Student: The target is a DUF3343 domain-containing protein from Eubacteriales, possibly just one domain of it: MEKFMFIAFRSREHTVKFFEEMRSRGIVGTVINTPREAEAGCGLSVRFSPRQKNAVLSILERHGFSSFIGVFEATATDGKRFVRPA

The starting binder is a nanobody, numbered sequentially along its chain: QVQLVEYGGGSVQAGGYLRLSCVASGSTFSIYSVGWYRQAPGKERELVASITFDGRTNYADSVKGRFTISRDNAKNTVYLQMNSLKPEDTAVYYCAASLNIFKIYNYWGQGTQVTVSS

Folding the sequences together gives this model.
């Protein structure tokens, strides 16, 4: 069973900016295509470990991102993926 | 984790007004989107009004022009101003919050009773 979180933005530019802010603070993440299971449309998200949730949310609060869509938790088991709001 | 408490419910006569408050405890309320739901006895819970983290609002047709949702992030509070109240507005009102703009809420308050008599 694999568990990760992701933060989704409508703007590709905001996703990249958010990822760079995470990197500058030593927060590990990966840019991914937004999982279809989130029903958030086509776009990019930043994947990160649930352990880093509070640090990721702090960046969002401090910097403000107008294209922010949501934060989600994904669980993958036996080739199926389940996504829920964080 | 965010926790929500509703205030401001009560009894009023038709044509009156009430203002509900949804007060959040937590460090990051400004990034949450919030909705107000209501549930009358024997009926399904329905979304009444919603406000996104950045202030965009939506209303059920049954309350448009009478209810106004607003937020004050400095006070960690979302308000529902209810004017021109009708007996059919009688319900338990719940606030709900989420870290998404899709009105899919995963944090809920306990509710506050609103009763409108004719």
């Amino acid at each position: 069973m694999e568990k990760f979180m992701f933060i989704a933005f409508r703007s590709r530019e905001h996703t990249v900016k958010f990822f760079e802010e995470m990197r500058s603070r030593g927060i590990v993440g990966t840019v991914i295509n937004t999982p279809r299971e989130a029903e958030a449309g086509c776009g990019l998200s930043v994947r990160f470990s649930p352990r880093q949730k509070n640090a990721v949310l702090s960046i969002l609060e401090r910097h403000g991102f107008s294209s922010f869509i949501g934060v989600f938790e994904a669980t993958a088991t036996d080739g199926k993926r389940f996504v829920r709001p964080a | 984790q965010v926790q929500l408490v509703e205030y401001g419910g009560g009894s009023v006569q038709a044509g009156g007004y009430l203002r509900l408050s949804c007060v959040a405890s937590g460090s990051t309320f400004s990034i949450y989107s919030v909705g107000w739901y209501r549930q009358a006895p024997g009926k399904e819970r329905e979304l009444v009004a919603s406000i996104t983290f950045d202030g965009r609002t939506n209303y059920a047709d049954s309350v448009k022009g009478r209810f106004t949702i607003s937020r004050d992030n400095a006070k960690n509070t979302v308000y529902l101003q209810m004017n021109s109240l009708k007996p059919e507005d009688t319900a338990v009102y719940y606030c709900a919050a989420s870290l998404n703009i899709f009105k899919i809420y995963n944090y809920w308050g306990q509710g506050t009773q609103v009763t409108v008599s004719s």

How does it sit?

Tutor: All structures and outcomes here are computed rather than measured, so any effect on binding may be mistaken. The binder's CDR3 makes most of the contacts. Its Leu99 and Ile101 form backbone-to-backbone hydrogen bonds with the target's strand residues Val71 and Ile69. Its Asn100 rests on Phe72, Phe102 against Ala40, Ile69 and Phe72, and Ile104 on Pro85, while Asn106 hydrogen-bonds to the backbone of Pro85 and Ala86.

In CDR1, Thr28 touches the target's Glu61, and Ile31 lies against Leu57, Leu60 and Glu61 on a helix. In CDR2, Phe53 meets the target's Phe68, and Arg56 sits near the like-charged Arg10.

Student: What does the swap T28R do in CDR1?

Tutor: It is predicted to strengthen binding. Threonine only rests against the target's Glu61. Arginine forms a salt bridge with it, lies along Leu57 and Ser58, and hydrogen-bonds to the backbone of Asn54. Its reach and positive charge probably suit this acidic spot. This mutant becomes the working design.

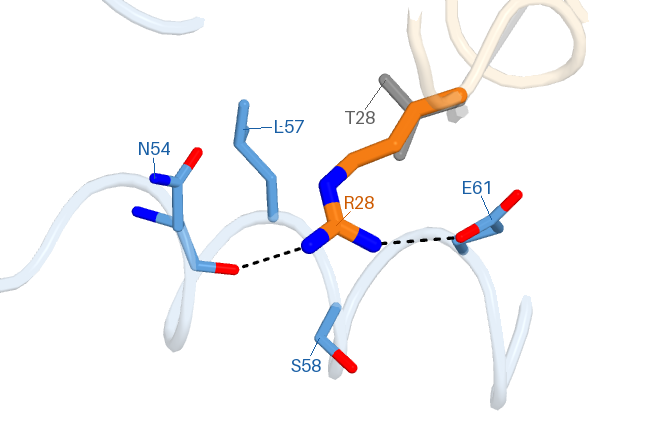
T28R beside the target's Asn54, Leu57, Ser58 and Glu61, with the old side chain gray, the new one orange and target residues blue. In every panel, a dashed line is a polar contact in that particular model; the description keeps to bonds found in a majority of the models.

Student: And N100F with I101L, in CDR3?

Tutor: That is a large predicted loss. Asn100 and Ile101 normally sit against the target's Phe72 and Ile69, but the mutant has no reliable placement, so its contacts can't be read. This result can't separate the swaps, and both are dropped.

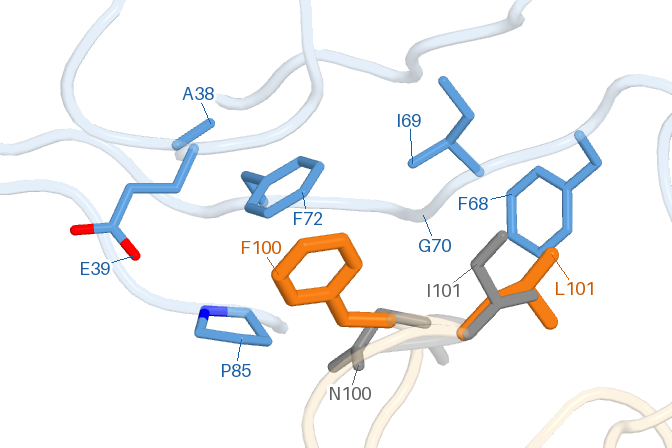
N100F and I101L with the target's Phe68, Ile69, Gly70, Phe72 and Pro85.

Student: What about I104R, further along that loop?

Tutor: The modelled interface improves. The isoleucine's contact with the target's Pro85 gives way to an arginine that lies against Glu39 and hydrogen-bonds to the backbone of Ala38 and Glu39. A long hydrogen-bond donor seems to reach carbonyl oxygens that a hydrocarbon side chain cannot use. Arg104 joins Arg28 in the working design.

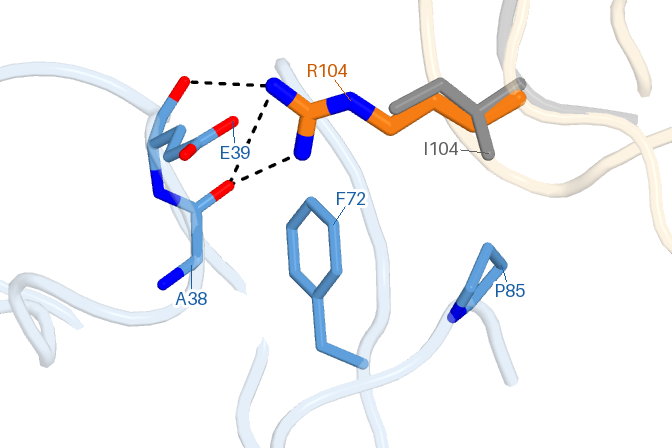
I104R with the target's Ala38, Glu39, Phe72 and Pro85.

Student: How does I101L fare alone?

Tutor: It is expected to hurt badly, and is not kept. Isoleucine both nestles against the target's Ile69 and pairs with its backbone, whereas leucine leaves the binder without a trustworthy pose. They are isomers, but isoleucine branches next to the backbone, which may favor the extended shape needed for that pairing. This swap could explain the earlier double mutant by itself.

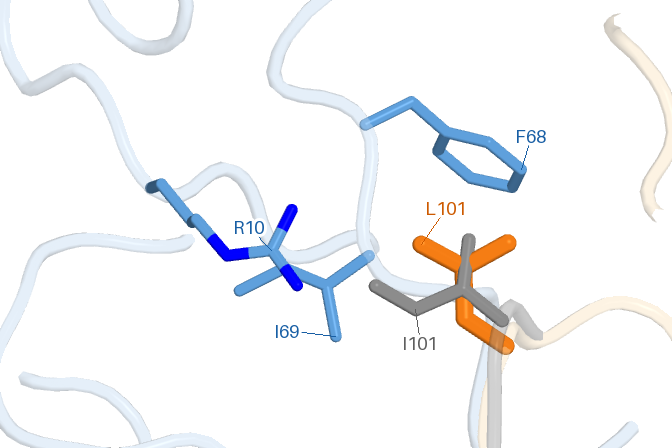
I101L with the target's Arg10, Phe68 and Ile69.

Student: Suppose R28E is combined with Y107L in CDR3.

Tutor: Binding is predicted to weaken sharply, with no dependable pose, so neither stays. Glutamate replaces the salt-bridging arginine and could repel the target's Glu61. However, the binder also loses Tyr107, which grazes the target's Lys53 and Ala86, so the charge reversal can't take all the blame.

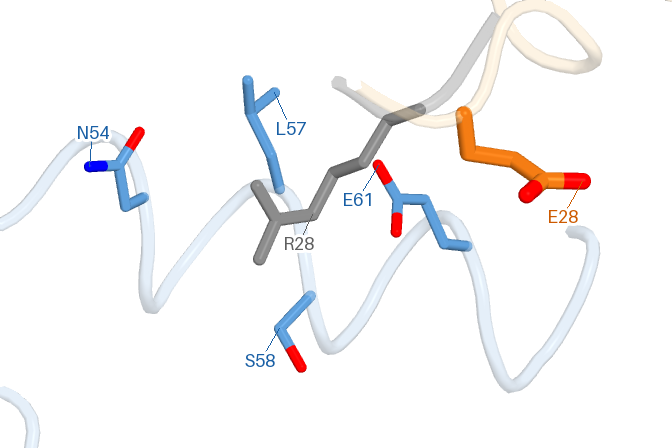
R28E with the target's Asn54, Leu57, Ser58 and Glu61.

Student: What happens with N100Y?

Tutor: The modelled interface deteriorates greatly. In the working design, Asn100 only brushes the target's Ile69, Gly70, Phe72 and Pro85. Tyrosine presses on Ile69, Phe72 and Pro85 and hydrogen-bonds to the backbone of Ala38 and Glu39, while the binder's Leu99 gains contact with Ala86.

But the binder's Phe102 leaves Ala40, Arg104 loses its bond to Glu39, and Asn106 its bond to Ala86. The ring appears to make its contacts at its neighbors' expense, so asparagine stays.

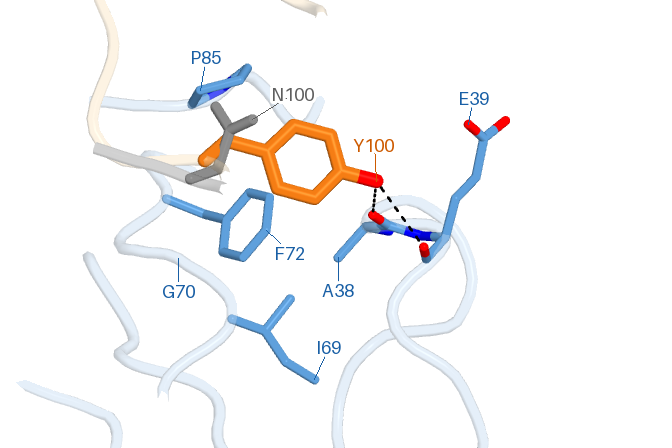
N100Y with the target's Ala38, Glu39, Ile69, Gly70, Phe72 and Pro85.

Student: And an aromatic ring next door, I101F?

Tutor: A large predicted loss rules it out. The isoleucine's fit against the target's Ile69 gives way to an uncertain placement. Phenylalanine, like leucine, is hydrophobic but unbranched next to the backbone, which suggests that this position depends on shape as well as greasiness.

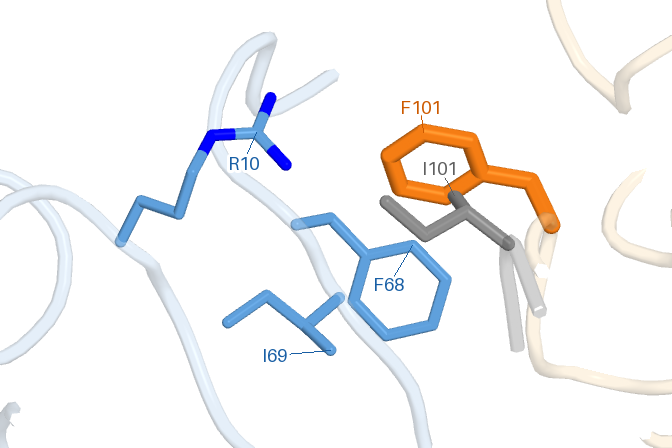
I101F with the target's Arg10, Phe68 and Ile69.

Student: What if I101L comes with K103G?

Tutor: The pair is expected to hurt severely and is set aside. Lys103 has no lasting contact with the target, while Ile101 pairs with its Ile69, and again no convincing pose emerges. Since I101L does this alone, we learn only that the glycine doesn't rescue it.

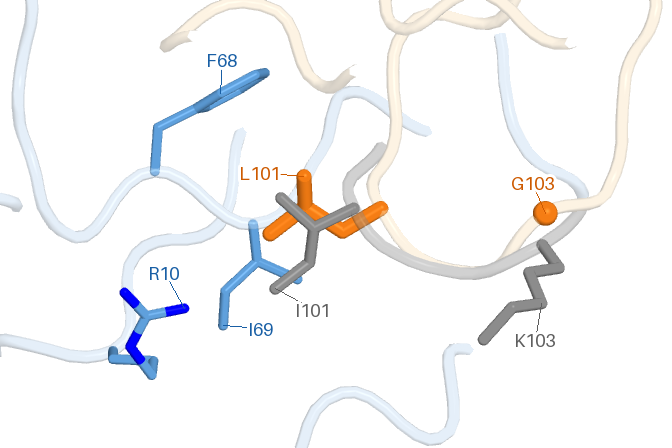
I101L and K103G, shown with the target's Arg10, Phe68 and Ile69.

Student: How about N106M, late in CDR3?

Tutor: It is predicted to weaken binding greatly, and the binder's position becomes uncertain. Asparagine's amide hydrogen-bonds to the backbone of the target's Pro85 and Ala86. Methionine has no equivalent donor, so it probably removes an anchor for the loop. Asn106 remains.

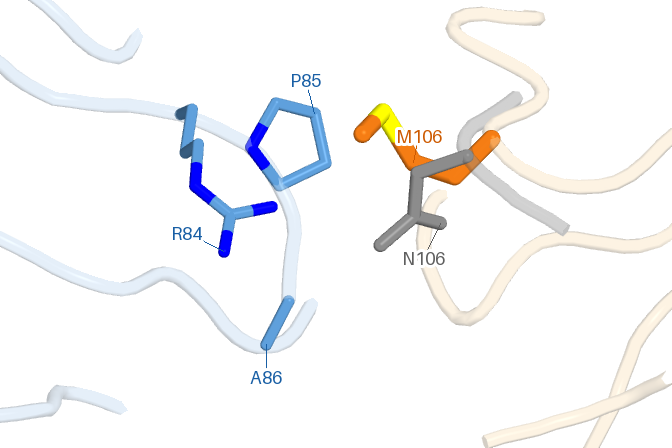
N106M with the target's Arg84, Pro85 and Ala86.

Student: What comes of R56S in CDR2 together with N100F?

Tutor: The modelled interface deteriorates markedly, and both are discarded. Ser56 removes the positive charge near the target's Arg10 but makes no stable contact. Phe100 turns asparagine's light touch into packing on Ile69, Phe72 and Pro85, and the binder's Leu99 and Arg104 pick up Ala86 and Pro85, respectively.

Meanwhile Arg28 stops packing on Glu61, Phe102 leaves Ala40, and Arg104 loses its bond to Glu39. The resemblance to N100Y points toward the ring, though R56S is never seen alone.

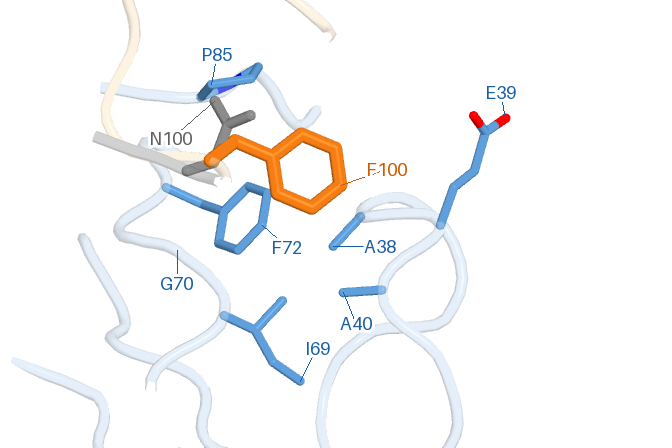
N100F with the target's Ala38, Glu39, Ala40, Ile69, Phe72 and Pro85.

Student: And R28Q with N100S?

Tutor: Together they bring a heavy predicted loss, so the working design stands. Gln28 keeps the hydrogen bond to the target's Asn54 and the packing on Leu57 and Glu61, but loses Ser58 and the salt bridge. Ser100 settles against Phe72 and Pro85, and the binder's Phe102 gains Glu39. Arg104 now touches Pro85 and gives up its bonds to Ala38 and Glu39. Either swap could be responsible.

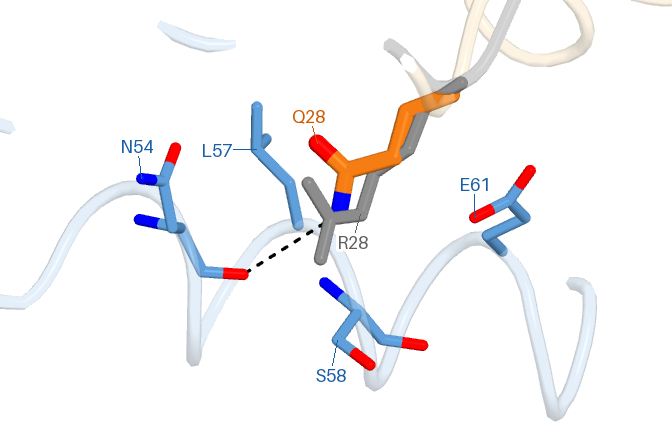
R28Q with the target's Asn54, Leu57, Ser58 and Glu61.

Student: What does R104F do?

Tutor: It is expected to hurt considerably. Arginine's bonds to the backbone of the target's Ala38 and Glu39 vanish, and phenylalanine finds no consistent partner. The binder's Leu99 gains Ala86 and Asn100 gains Pro85, apparently too little to compensate. With isoleucine also behind arginine, this site seems to prefer a donor, and Arg104 stays.

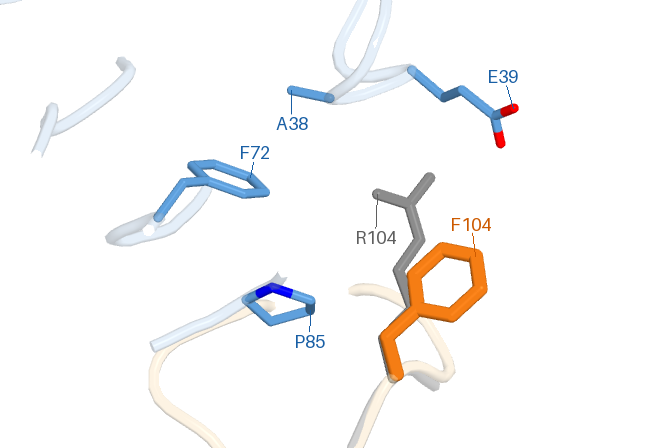
R104F with the target's Ala38, Glu39, Phe72 and Pro85.

Student: Back in CDR1, what about S30G?

Tutor: That is a predicted loss, so serine is retained. Ser30 just skims the target's Glu61. Glycine loses that touch, and the binder's Arg28 comes off Leu57. Added flexibility may loosen the loop's seat on the helix.

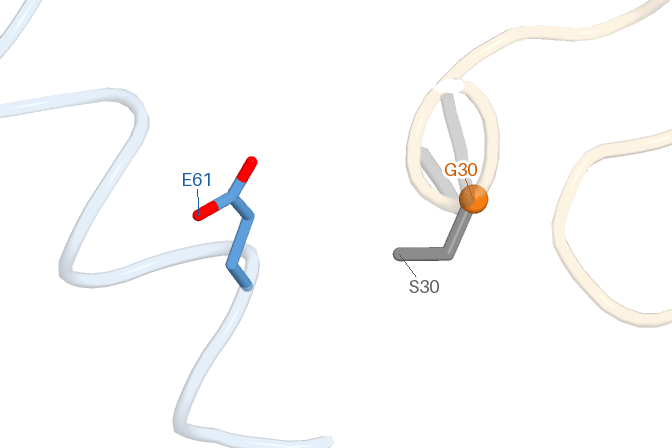
S30G with the target's Glu61.

Student: And F29I in CDR1 with K103G in CDR3?

Tutor: The pair is predicted to strengthen binding, and both enter the working design. Neither position holds a steady contact with the target, before or after. Elsewhere, the binder's Tyr107 now hydrogen-bonds to the target's Lys53 and to the backbone of Ala86, against which it also packs. Arg28 loses Leu57, Ser58 and its salt bridge to Glu61. The effect is probably indirect, through loop shape, and neither swap can be credited separately.

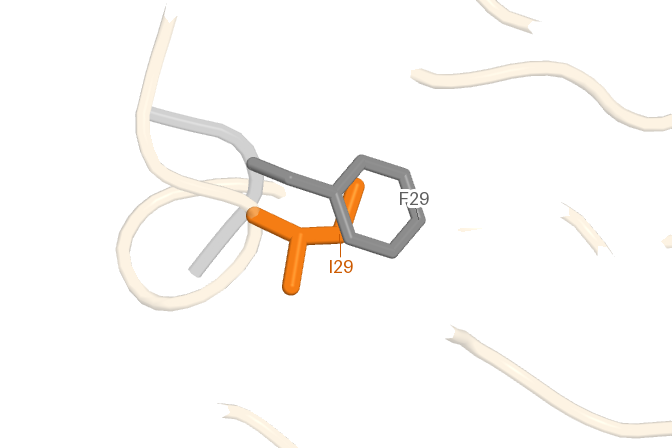
F29I, with no target residue near enough to be drawn.

Student: How does R28I fare on this background?

Tutor: The modelled interface deteriorates drastically, with no credible pose, and arginine stays. By now Arg28 only packs on the target's Glu61, so the contacts don't explain so large an effect. Its charge may still count near that glutamate without a direct salt bridge.

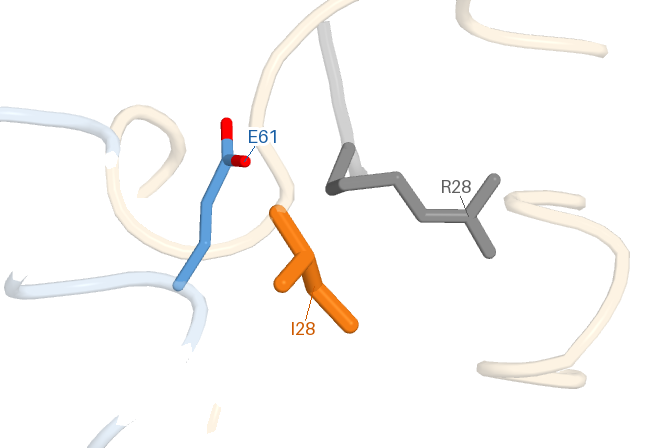
R28I laid onto the earlier design's pose, beside the target's Glu61.

Student: What about F53R in CDR2 with R104E?

Tutor: They are expected to hurt a great deal, and neither is adopted. Arg53 keeps the phenylalanine's contact with the target's Phe68 and adds a hydrogen bond to the backbone of Leu60. Glu104 rests on Pro85 instead of bonding to Ala38 and Glu39, and the binder's Leu99 gains Ala86. Glutamate can't donate to backbone carbonyls and may be repelled by Glu39, which makes it a plausible cause, but the swaps aren't separated.

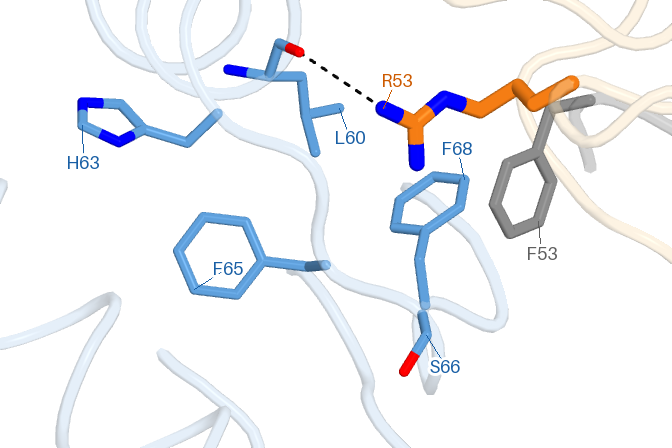
F53R with the target's Leu60, His63, Phe65, Ser66 and Phe68.

Student: Which design is best overall?

Tutor: The one carrying T28R, F29I, K103G and I104R. It is predicted to bind far more strongly than the start, with a confidently modelled interface. Its sequence is: QVQLVEYGGGSVQAGGYLRLSCVASGSRISIYSVGWYRQAPGKERELVASITFDGRTNYADSVKGRFTISRDNAKNTVYLQMNSLKPEDTAVYYCAASLNIFGRYNYWGQGTQVTVSS

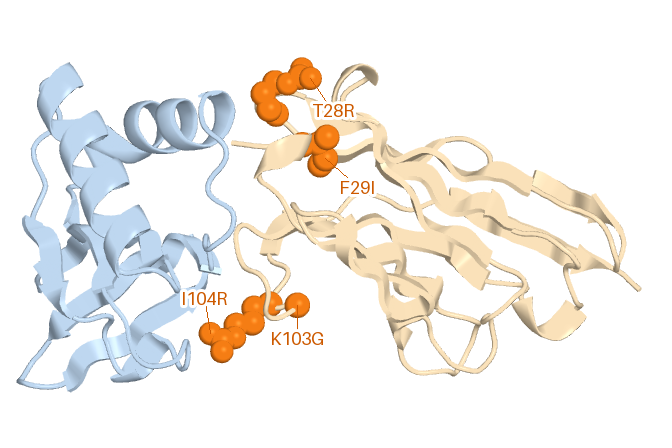
The whole final complex, with the target pale blue, the binder pale orange and side chains that differ from the start as orange spheres.

Student: So what does this target want from a binder?

Tutor: The predictions favor a CDR3 that pairs with the target's Ile69 and Val71 through Ile101 and Leu99, with isoleucine specifically at 101. The binder's Ile31, Phe53 and Phe102 supply hydrophobic cover for Leu57 and Leu60, for Phe68, and for Ile69 and Phe72, respectively.

Around that core, they favor hydrogen-bond donors: Arg104 for the target's Ala38 and Glu39 backbone, Asn106 for Pro85 and Ala86, and Tyr107 for Lys53 and Ala86. Arginine is the preferred residue at 28, beside the target's Glu61, and Ile29 with Gly103 is favored as a pair.

They argue against leucine or phenylalanine at binder position 101, an aromatic ring in place of Asn100, glycine at 30, and hydrophobic replacements for Arg28, Arg104 or Asn106. Acidic residues at 28 and 104 also look unfavorable, though they appear only alongside other swaps.